Researcher: Which surface does this nanobody cover? The target is a nuclear transport factor 2 family protein from Alphaproteobacteria.

Target sequence: MSNFEDLKAISAVAKLYFDGTHYSDGDKMERAFAEGCQIIGKTMREERDDWIASIRKRPSPDSKGAAYDYEIQAITIDNGVATAKLLTPINGMVFTDIMTLLKGEDGVWRVFAKVFYRQK

Starting nanobody: QVQLVESGGGLVQPGGSLRLSCAASRSFDDFLYMGWYRQAPGKERESVASHFIGGYIYYADSVKGRFTISRDNAKNTVYLQMNSLKPEDTAVYYCTTEDDETGKRSWGQGTQVTVSS

Structure prediction before any mutation:
């Protein structure tokens, strides 16, 4: 499988995350993030299921008229391991997300950890 | 179905420049990426440059620093600015997209680029 095909797959995972966040779509979040994935910020640490449950409960950014302005700033791939650096403006805040991804035995890329920092 | 229309190919001397255009019949927001492949005679089709959702841009190593991909959302058009062209850039250049939900890929008819003295 070419590096370009893995870039496409990782970009698709990022889009699932952007849509999951923007529309509060927990099903897309579950497709993007592996079971047991850890979500880690300076003052927050949550397991995937708790984090996604909180997203499902909040009024979506779309319902508040937010623009769809999410960015993929960098992707690095080494065999079946990857990182993605994202910029996510959510609810008046701006985050930098560093995601670590693995390509599973089923051939599917998923996020296994997200470490983030709030810029403002 | 999306329709893709390429233009801007032609004959150019080594070191010259061309700008390719690809107009899509639908908005870029519907696509995982929009980009360019090329196929030289006797070679396999290869990815050249792509503009992904979220602004990530891919270039093949052979074109980095010489080619620039950009887009105009109002016109549903992607551009490939090709500078410092070399004879090995001679190929048919194809515009392509991929639907992010279905994985269906669409291709343009192709535009010939010939770099020759």
């Amino acid at each position: 499988m070419s590096n370009f095909e893995d870039l496409k797959a990782i970009s698709a995972v990022a889009k699932l995350y952007f849509d999951g966040t923007h529309y509060s779509d927990g099903d897309k979040m579950e497709r993007a993030f592996a079971e047991g994935c850890q979500i880690i910020g300076k003052t927050m640490r949550e397991e995937r299921d708790d984090w996604i449950a909180s997203i499902r409960k909040r009024p979506s950014p779309d319902s508040k008229g937010a623009a769809y302005d999410y960015e993929i700033q960098a992707i690095t791939i080494d065999n079946g391991v990857a990182t993605a650096k994202l910029l996510t403006p959510i609810n008046g805040m701006v985050f930098t997300d560093i995601m670590t991804l693995l390509k599973g035995e089923d051939g599917v890329w998923r996020v296994f950890a997200k470490v983030f920092y709030r810029q403002k | 179905q999306v329709q893709l229309v390429e233009s801007g190919g032609g004959l150019v001397q080594p070191g010259g420049s061309l700008r390719l255009s690809c107009a899509a019949s639908r908005s870029f927001d519907d696509f995982l990426y929009m980009g360019w492949y090329r196929q030289a005679p006797g070679k396999e089709r290869e990815s050249v440059a792509s503009h992904f959702i979220g602004g990530y841009i891919y270039y093949a190593d052979s074109v980095k620093g010489r080619f620039t991909i950009s887009r105009d959302n109002a016109k549903n058009t992607v551009y490939l600015q090709m500078n410092s062209l070399k004879p090995e850039d001679t190929a048919v250049y194809y515009c392509t997209t991929e639907d992010d939900e279905t994985g269906k890929r669409s291709w343009g008819q192709g535009t010939q680029v010939t770099v020759s003295s």

Modeller: It covers the target's first helix, including F4, L7, K8, S11 and K15, and the neighbouring strand from I72 to I75. Structures and outcomes here are all computed, not measured. Numbering runs sequentially along each chain rather than following an antibody scheme. Every swap is in the binder, and each variant is compared with the parent, the best design so far.

Researcher: Take Y33R with G54Y. Y33 in CDR1 lies against target F4 and K8, and G54 in CDR2 forms a backbone hydrogen bond with target I72.

Modeller: The pair is predicted to be strongly deleterious, and no reliable pose emerges. Arginine may be repelled by K8, and tyrosine may crowd the strand.

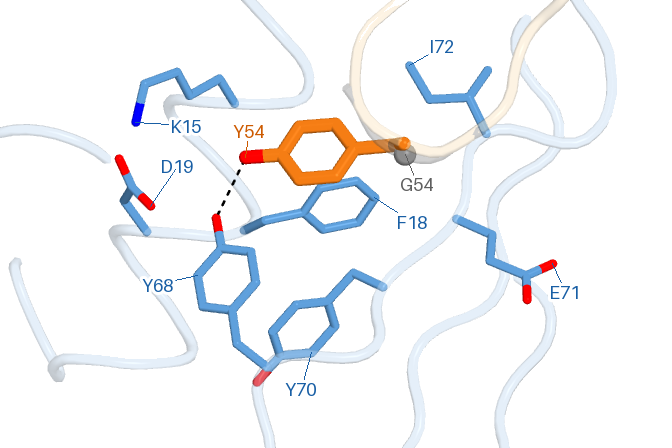
G54Y near target Y70, E71 and I72, with old side chains gray, new ones orange and target residues blue. Only one of the repeated predictions is pictured each time, with dashes for its possible hydrogen bonds; a bond that most other predictions lack is treated as absent in the text.

Researcher: What about F52Y, G55L and Y56F in CDR2? F52 contacts target F4, L7, K8 and S11, G55 grazes I72, and Y56 spans L7, I72, A74 and I75.

Modeller: Predicted affinity falls sharply. The placement is too uncertain to read contacts from. Burying a new hydroxyl at 52 could be costly, as could losing glycine's flexibility.

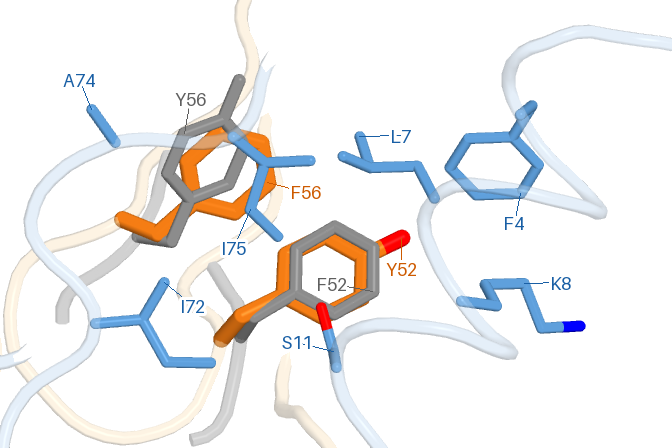
F52Y and Y56F with target F4, L7, K8 and I72 to either side of them.

Researcher: And Y56W with E98F? Y56 links the target's helix and strand, while E98 in CDR3 makes a salt bridge to target K8.

Modeller: They are predicted to destabilize the complex greatly, leaving no dependable pose. Either large ring might be hard to accommodate.

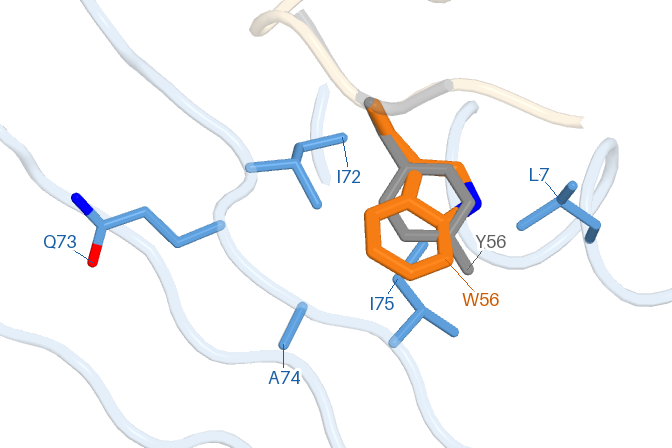
Y56W beside target L7, I72, A74 and I75.

Researcher: G54S with D100R? G54 bonds to the target strand, and D100 pairs with target K15 but sits near the acidic D19.

Modeller: This is predicted to be very harmful, with no trustworthy arrangement of the chains. Arginine facing K15 is one plausible problem, and a side chain at 54 is another.

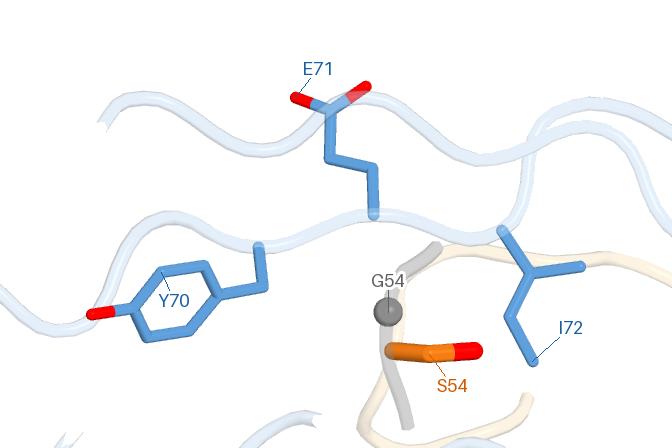
G54S beside target Y70, E71 and I72.

Researcher: Consider G54D, Y56V and Y58V. Besides G54 and Y56 at the strand, this changes Y58, which rests on target F4 and L7.

Modeller: Predicted affinity drops steeply, and the binder finds no convincing position. Valines probably cover too little hydrophobic surface, and aspartate may be unwelcome near target E71.

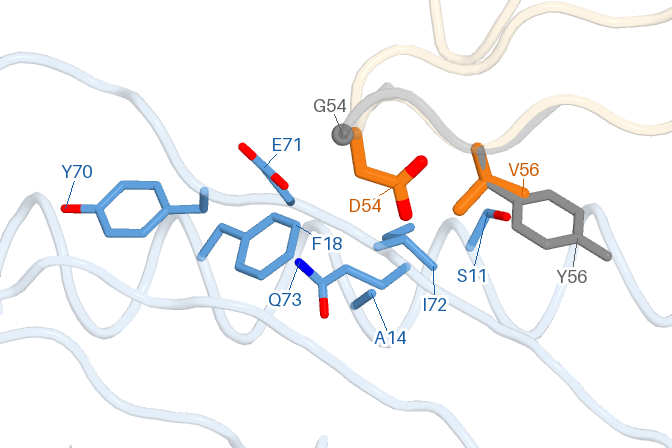
Y56V and G54D, laid onto the parent's pose, near target S11, E71 and I72.

Researcher: How about F52Y with Y58G? Both original rings touch target F4 and L7, and F52 also reaches K8 and S11.

Modeller: The combination is predicted to be highly deleterious. Y52 loses S11, and G58 makes no lasting contact. Binder L32 also leaves K8 and S11, and binder S50 leaves F4, suggesting a looser hold on the whole helix.

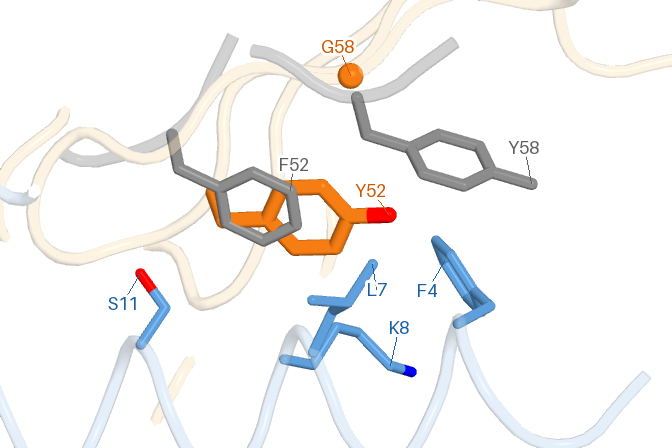
F52Y and Y58G with target F4, L7, K8 and S11.

Researcher: What of D100A with R105E in CDR3? D100 bridges to target K15 near D19, and R105 bridges to target E5 near K8.

Modeller: These are predicted to stabilize the complex, and the variant becomes the parent. A100 still touches K15, E105 forms a salt bridge with K8, and binder I53 gains target I72. Each old residue had a like charge nearby, so relieving repulsion may help, though neither swap is isolated.

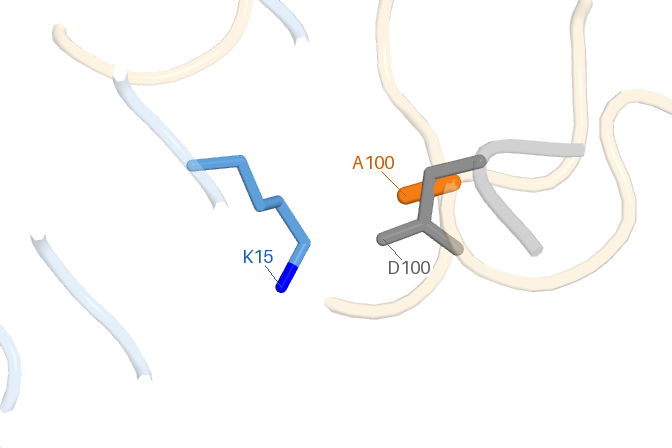
D100A beside target K15.

Researcher: Now L32R with Y58G. L32 in CDR1 lies along target K8, S11 and A12, and Y58 covers F4 and L7.

Modeller: A large fall in affinity is predicted. The pose shifts, R32 only brushes K8, and framework Y37 and S47 lose target F4, as does S50. Despite some new contacts elsewhere, removing a ring and adding positive charge beside a lysine probably unseats the binder.

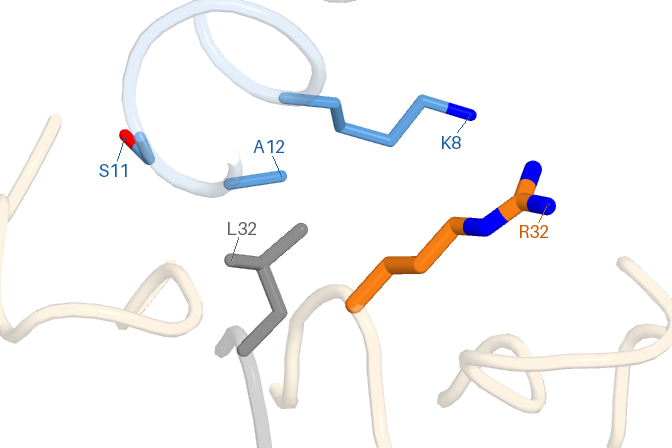
L32R with target K8, S11 and A12.

Researcher: Y33Q, Y56L and E101Q? Y33 meets target F4 and K8, Y56 joins L7 to the strand, and E101 pairs with target K28 near D19.

Modeller: Together they are predicted to be very harmful. Q33 keeps the same neighbours, but L56 loses L7 and A74, and Q101 gives up the salt bridge. Leucine seems unable to span what the ring does, although the other swaps may contribute.

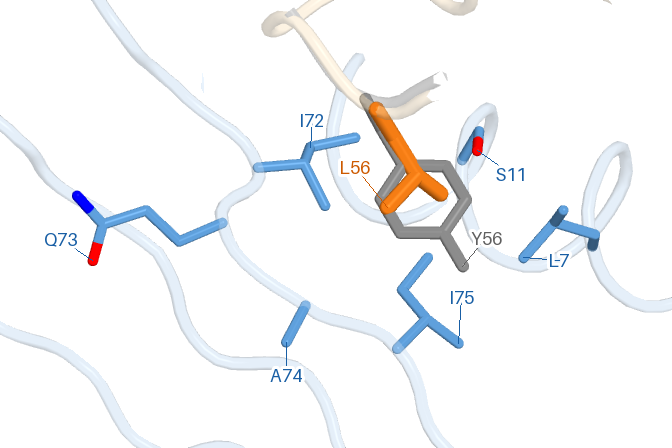
Y56L with target L7, I72, A74 and I75.

Researcher: Suppose we combine I53Y, G54S and Y56L. I53 touches target K15, F18 and I72, G54 bonds to the I72 backbone, and Y56 contacts helix and strand.

Modeller: Predicted affinity falls. Y53 gains hydrogen bonds to the backbone of S11 and K15 but leaves I72. S54 touches I72 without the backbone bond, and L56 loses I72 and A74. The gains on the helix apparently fail to repay the losses on the strand.

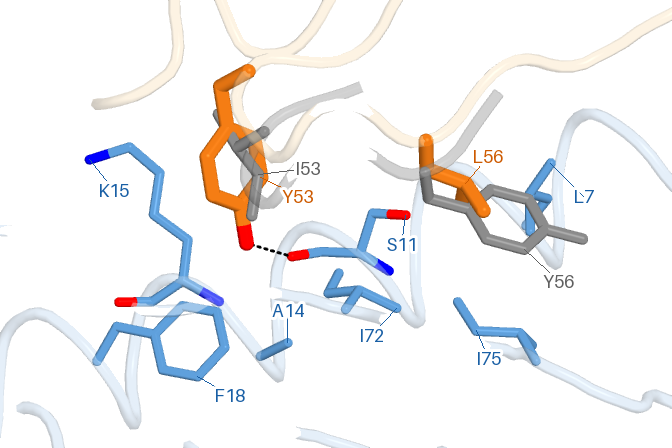
I53Y and Y56L with target L7, S11, K15, F18, I72 and I75.

Researcher: And Y33H, I53L and E101T? Y33 sits against target F4 and K8, I53 against K15, F18 and I72, and E101 pairs with K28.

Modeller: The set is predicted to be deleterious. H33 retains its partners, L53 loses I72, and T101 has no persistent contact. A more polar ring, a differently branched side chain or the missing salt bridge could each matter.

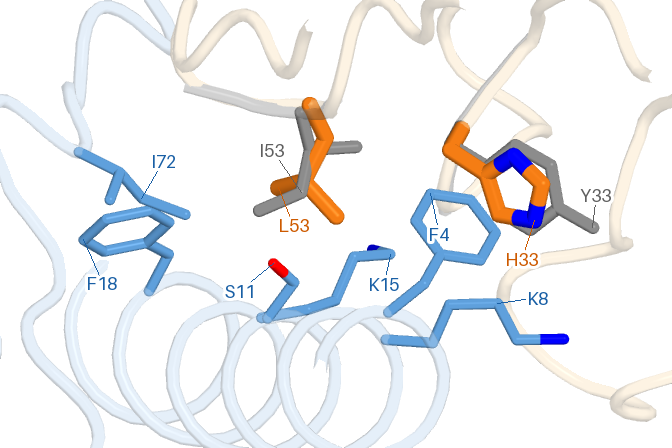
I53L and Y33H with target F4, K8, K15, F18 and I72.

Researcher: What happens with F52T and Y58A, replacing the rings over target F4 and L7?

Modeller: They are predicted to destabilize the complex severely, and no credible pose remains. Such small side chains would likely leave that hydrophobic patch poorly covered.

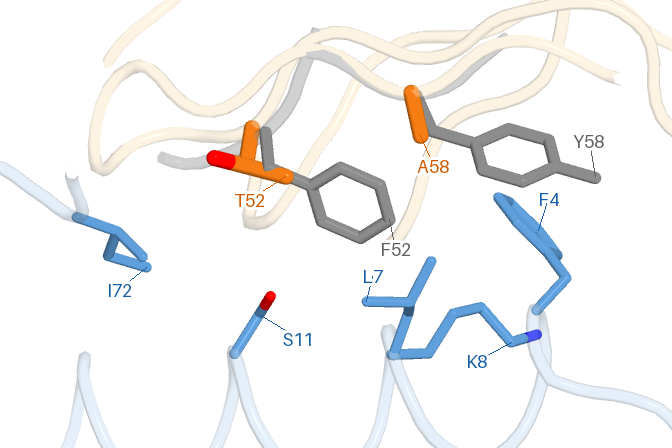
F52T and Y58A, laid onto the parent's pose, with target F4, L7, K8 and S11.

Researcher: Take F28I with Y56F. F28 in CDR1 has no regular contact with the target, while Y56 touches L7, I72, A74 and I75.

Modeller: This is predicted to be neutral, so the parent stays. I28 remains off the interface, and F56 keeps all the tyrosine's partners. The ring at 56 appears to matter more than its hydroxyl.

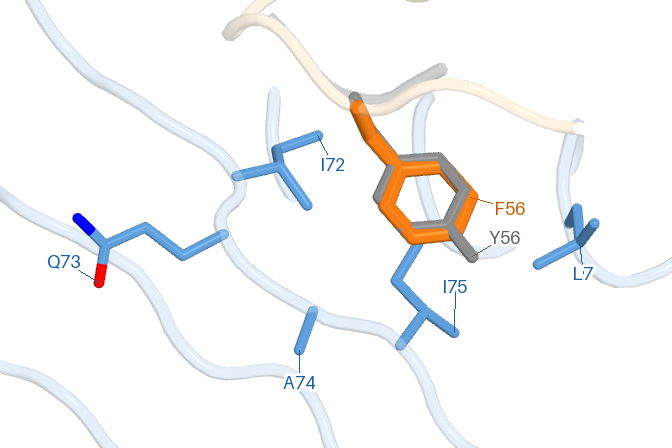
Y56F with target L7, I72, A74 and I75.

Researcher: Y33F with G55N? Y33 contacts target F4 and K8, and G55 just skims I72.

Modeller: Predicted affinity rises, and both swaps enter the parent. F33 has the same partners, while N55 lightly touches E71 and I72. Phenylalanine may better suit F4 and the hydrocarbon stem of K8, but the contacts hardly change and don't show which swap helps.

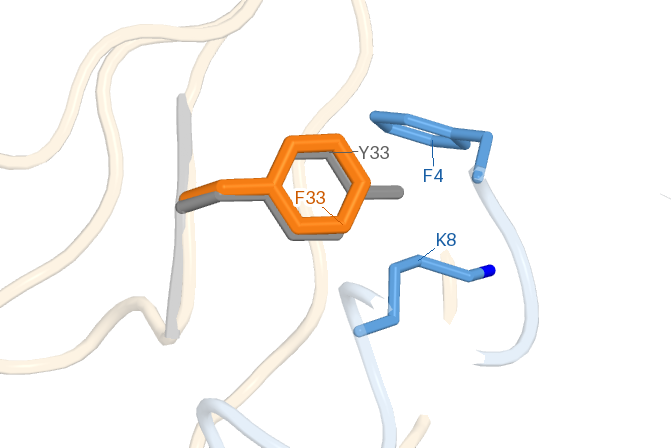
Y33F with target F4 and K8.

Researcher: How do F28M, D30E and E98Q fare? F28 and D30 make no sustained target contact, and E98 has its salt bridge to K8.

Modeller: They are predicted to be beneficial, and all are carried forward. M28 and E30 stay off the interface, and Q98 only grazes K8. The contacts don't explain the gain, though the bridge from 98 looks dispensable with binder E105 also pairing with K8.

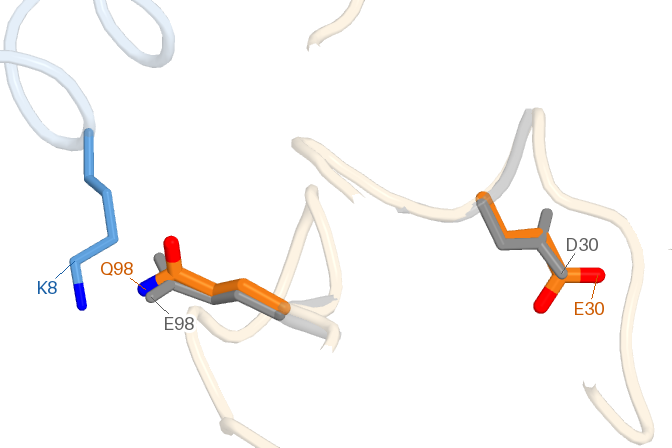
E98Q and D30E, shown with target K8.

Researcher: Consider F52R with Y56F. F52 lies on target F4, L7, K8 and S11, and Y56 now meets L7 and the strand from I72 to I75.

Modeller: The pair is predicted to be highly harmful, with no reliable pose. Since Y56F was tolerated in an earlier parent, F52R is the likelier cause. It would put positive charge into a hydrophobic patch beside K8.

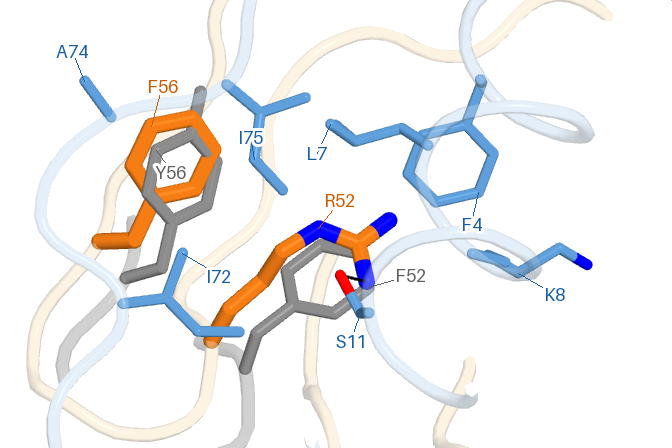
Y56F and F52R with target F4, L7, K8, I72 and I75.

Researcher: What about N55I, Y56T and A100W? N55 brushes target E71 and I72, Y56 covers L7 and the strand, and A100 touches K15.

Modeller: Predicted affinity falls a long way. I55 gains a backbone hydrogen bond with Q73, T56 bonds to the I75 backbone, and W100 reaches F18 and I72. However, along the target helix, binder L32 loses A12, F52 loses S11 and I53 loses K15. The new contacts may come at the expense of that fit.

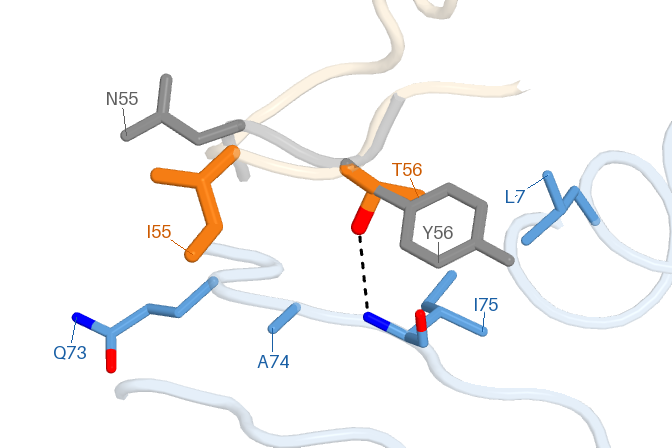
Y56T and N55I, with the parent laid onto the new pose, near target L7, Q73, A74 and I75.

Researcher: And L32M, F33I and E105Y? L32 now contacts target S11, A12 and K15, F33 meets F4 and K8, and E105 pairs with K8 near E5.

Modeller: These are predicted to be strongly deleterious. M32 touches K8 and A12, and Y105 replaces the salt bridge with a hydrogen bond. I33 loses target F4, as do binder Y37 and S50. Opening the cluster around F4 is a plausible cause, though the swaps can't be separated.

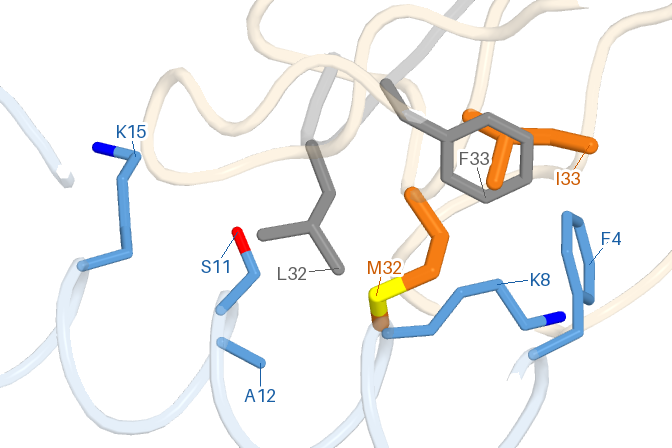
L32M and F33I with target F4, K8, S11, A12 and K15.

Researcher: Which design comes out best overall?

Modeller: The one carrying F28M, D30E, Y33F, G55N, E98Q, D100A and R105E. Its modelled interface is confident, and it is predicted to be far better than the start.

Final nanobody: QVQLVESGGGLVQPGGSLRLSCAASRSMDEFLFMGWYRQAPGKERESVASHFIGNYIYYADSVKGRFTISRDNAKNTVYLQMNSLKPEDTAVYYCTTQDAETGKESWGQGTQVTVSS

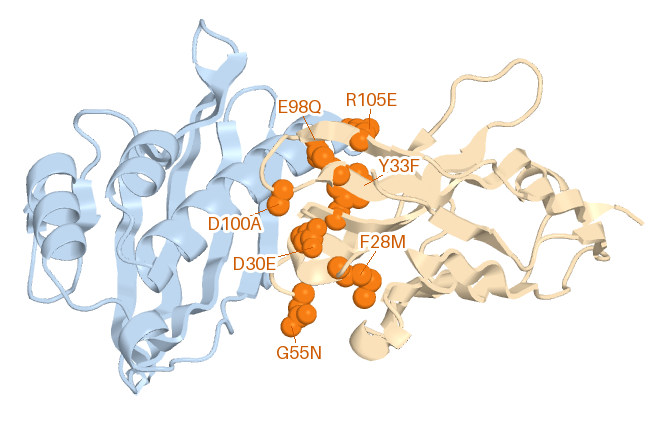
The whole final complex, with the target pale blue, the binder pale orange and side chains that differ from the start as orange spheres.

Researcher: So what does this target want from a binder?

Modeller: The predictions favor hydrophobic rings around target F4 and L7: binder F33, F52 and Y58, supported by Y37, S47 and S50. Position 56 suits tyrosine or phenylalanine, spanning L7 and the strand. L32 and I53 supply aliphatic contacts along the helix, and G54 makes the backbone bond to I72. In CDR3, the favored combination is a small, neutral residue at 100, glutamine at 98, and glutamates at 101 and 105 facing target K28 and K8.

The predictions disfavor arginine near the target's K8 and K15, shrinking the central rings, and replacing G54, even where a variant gains hydrogen bonds elsewhere. Because the swaps come in groups, these preferences are firmer for combinations than for any single residue.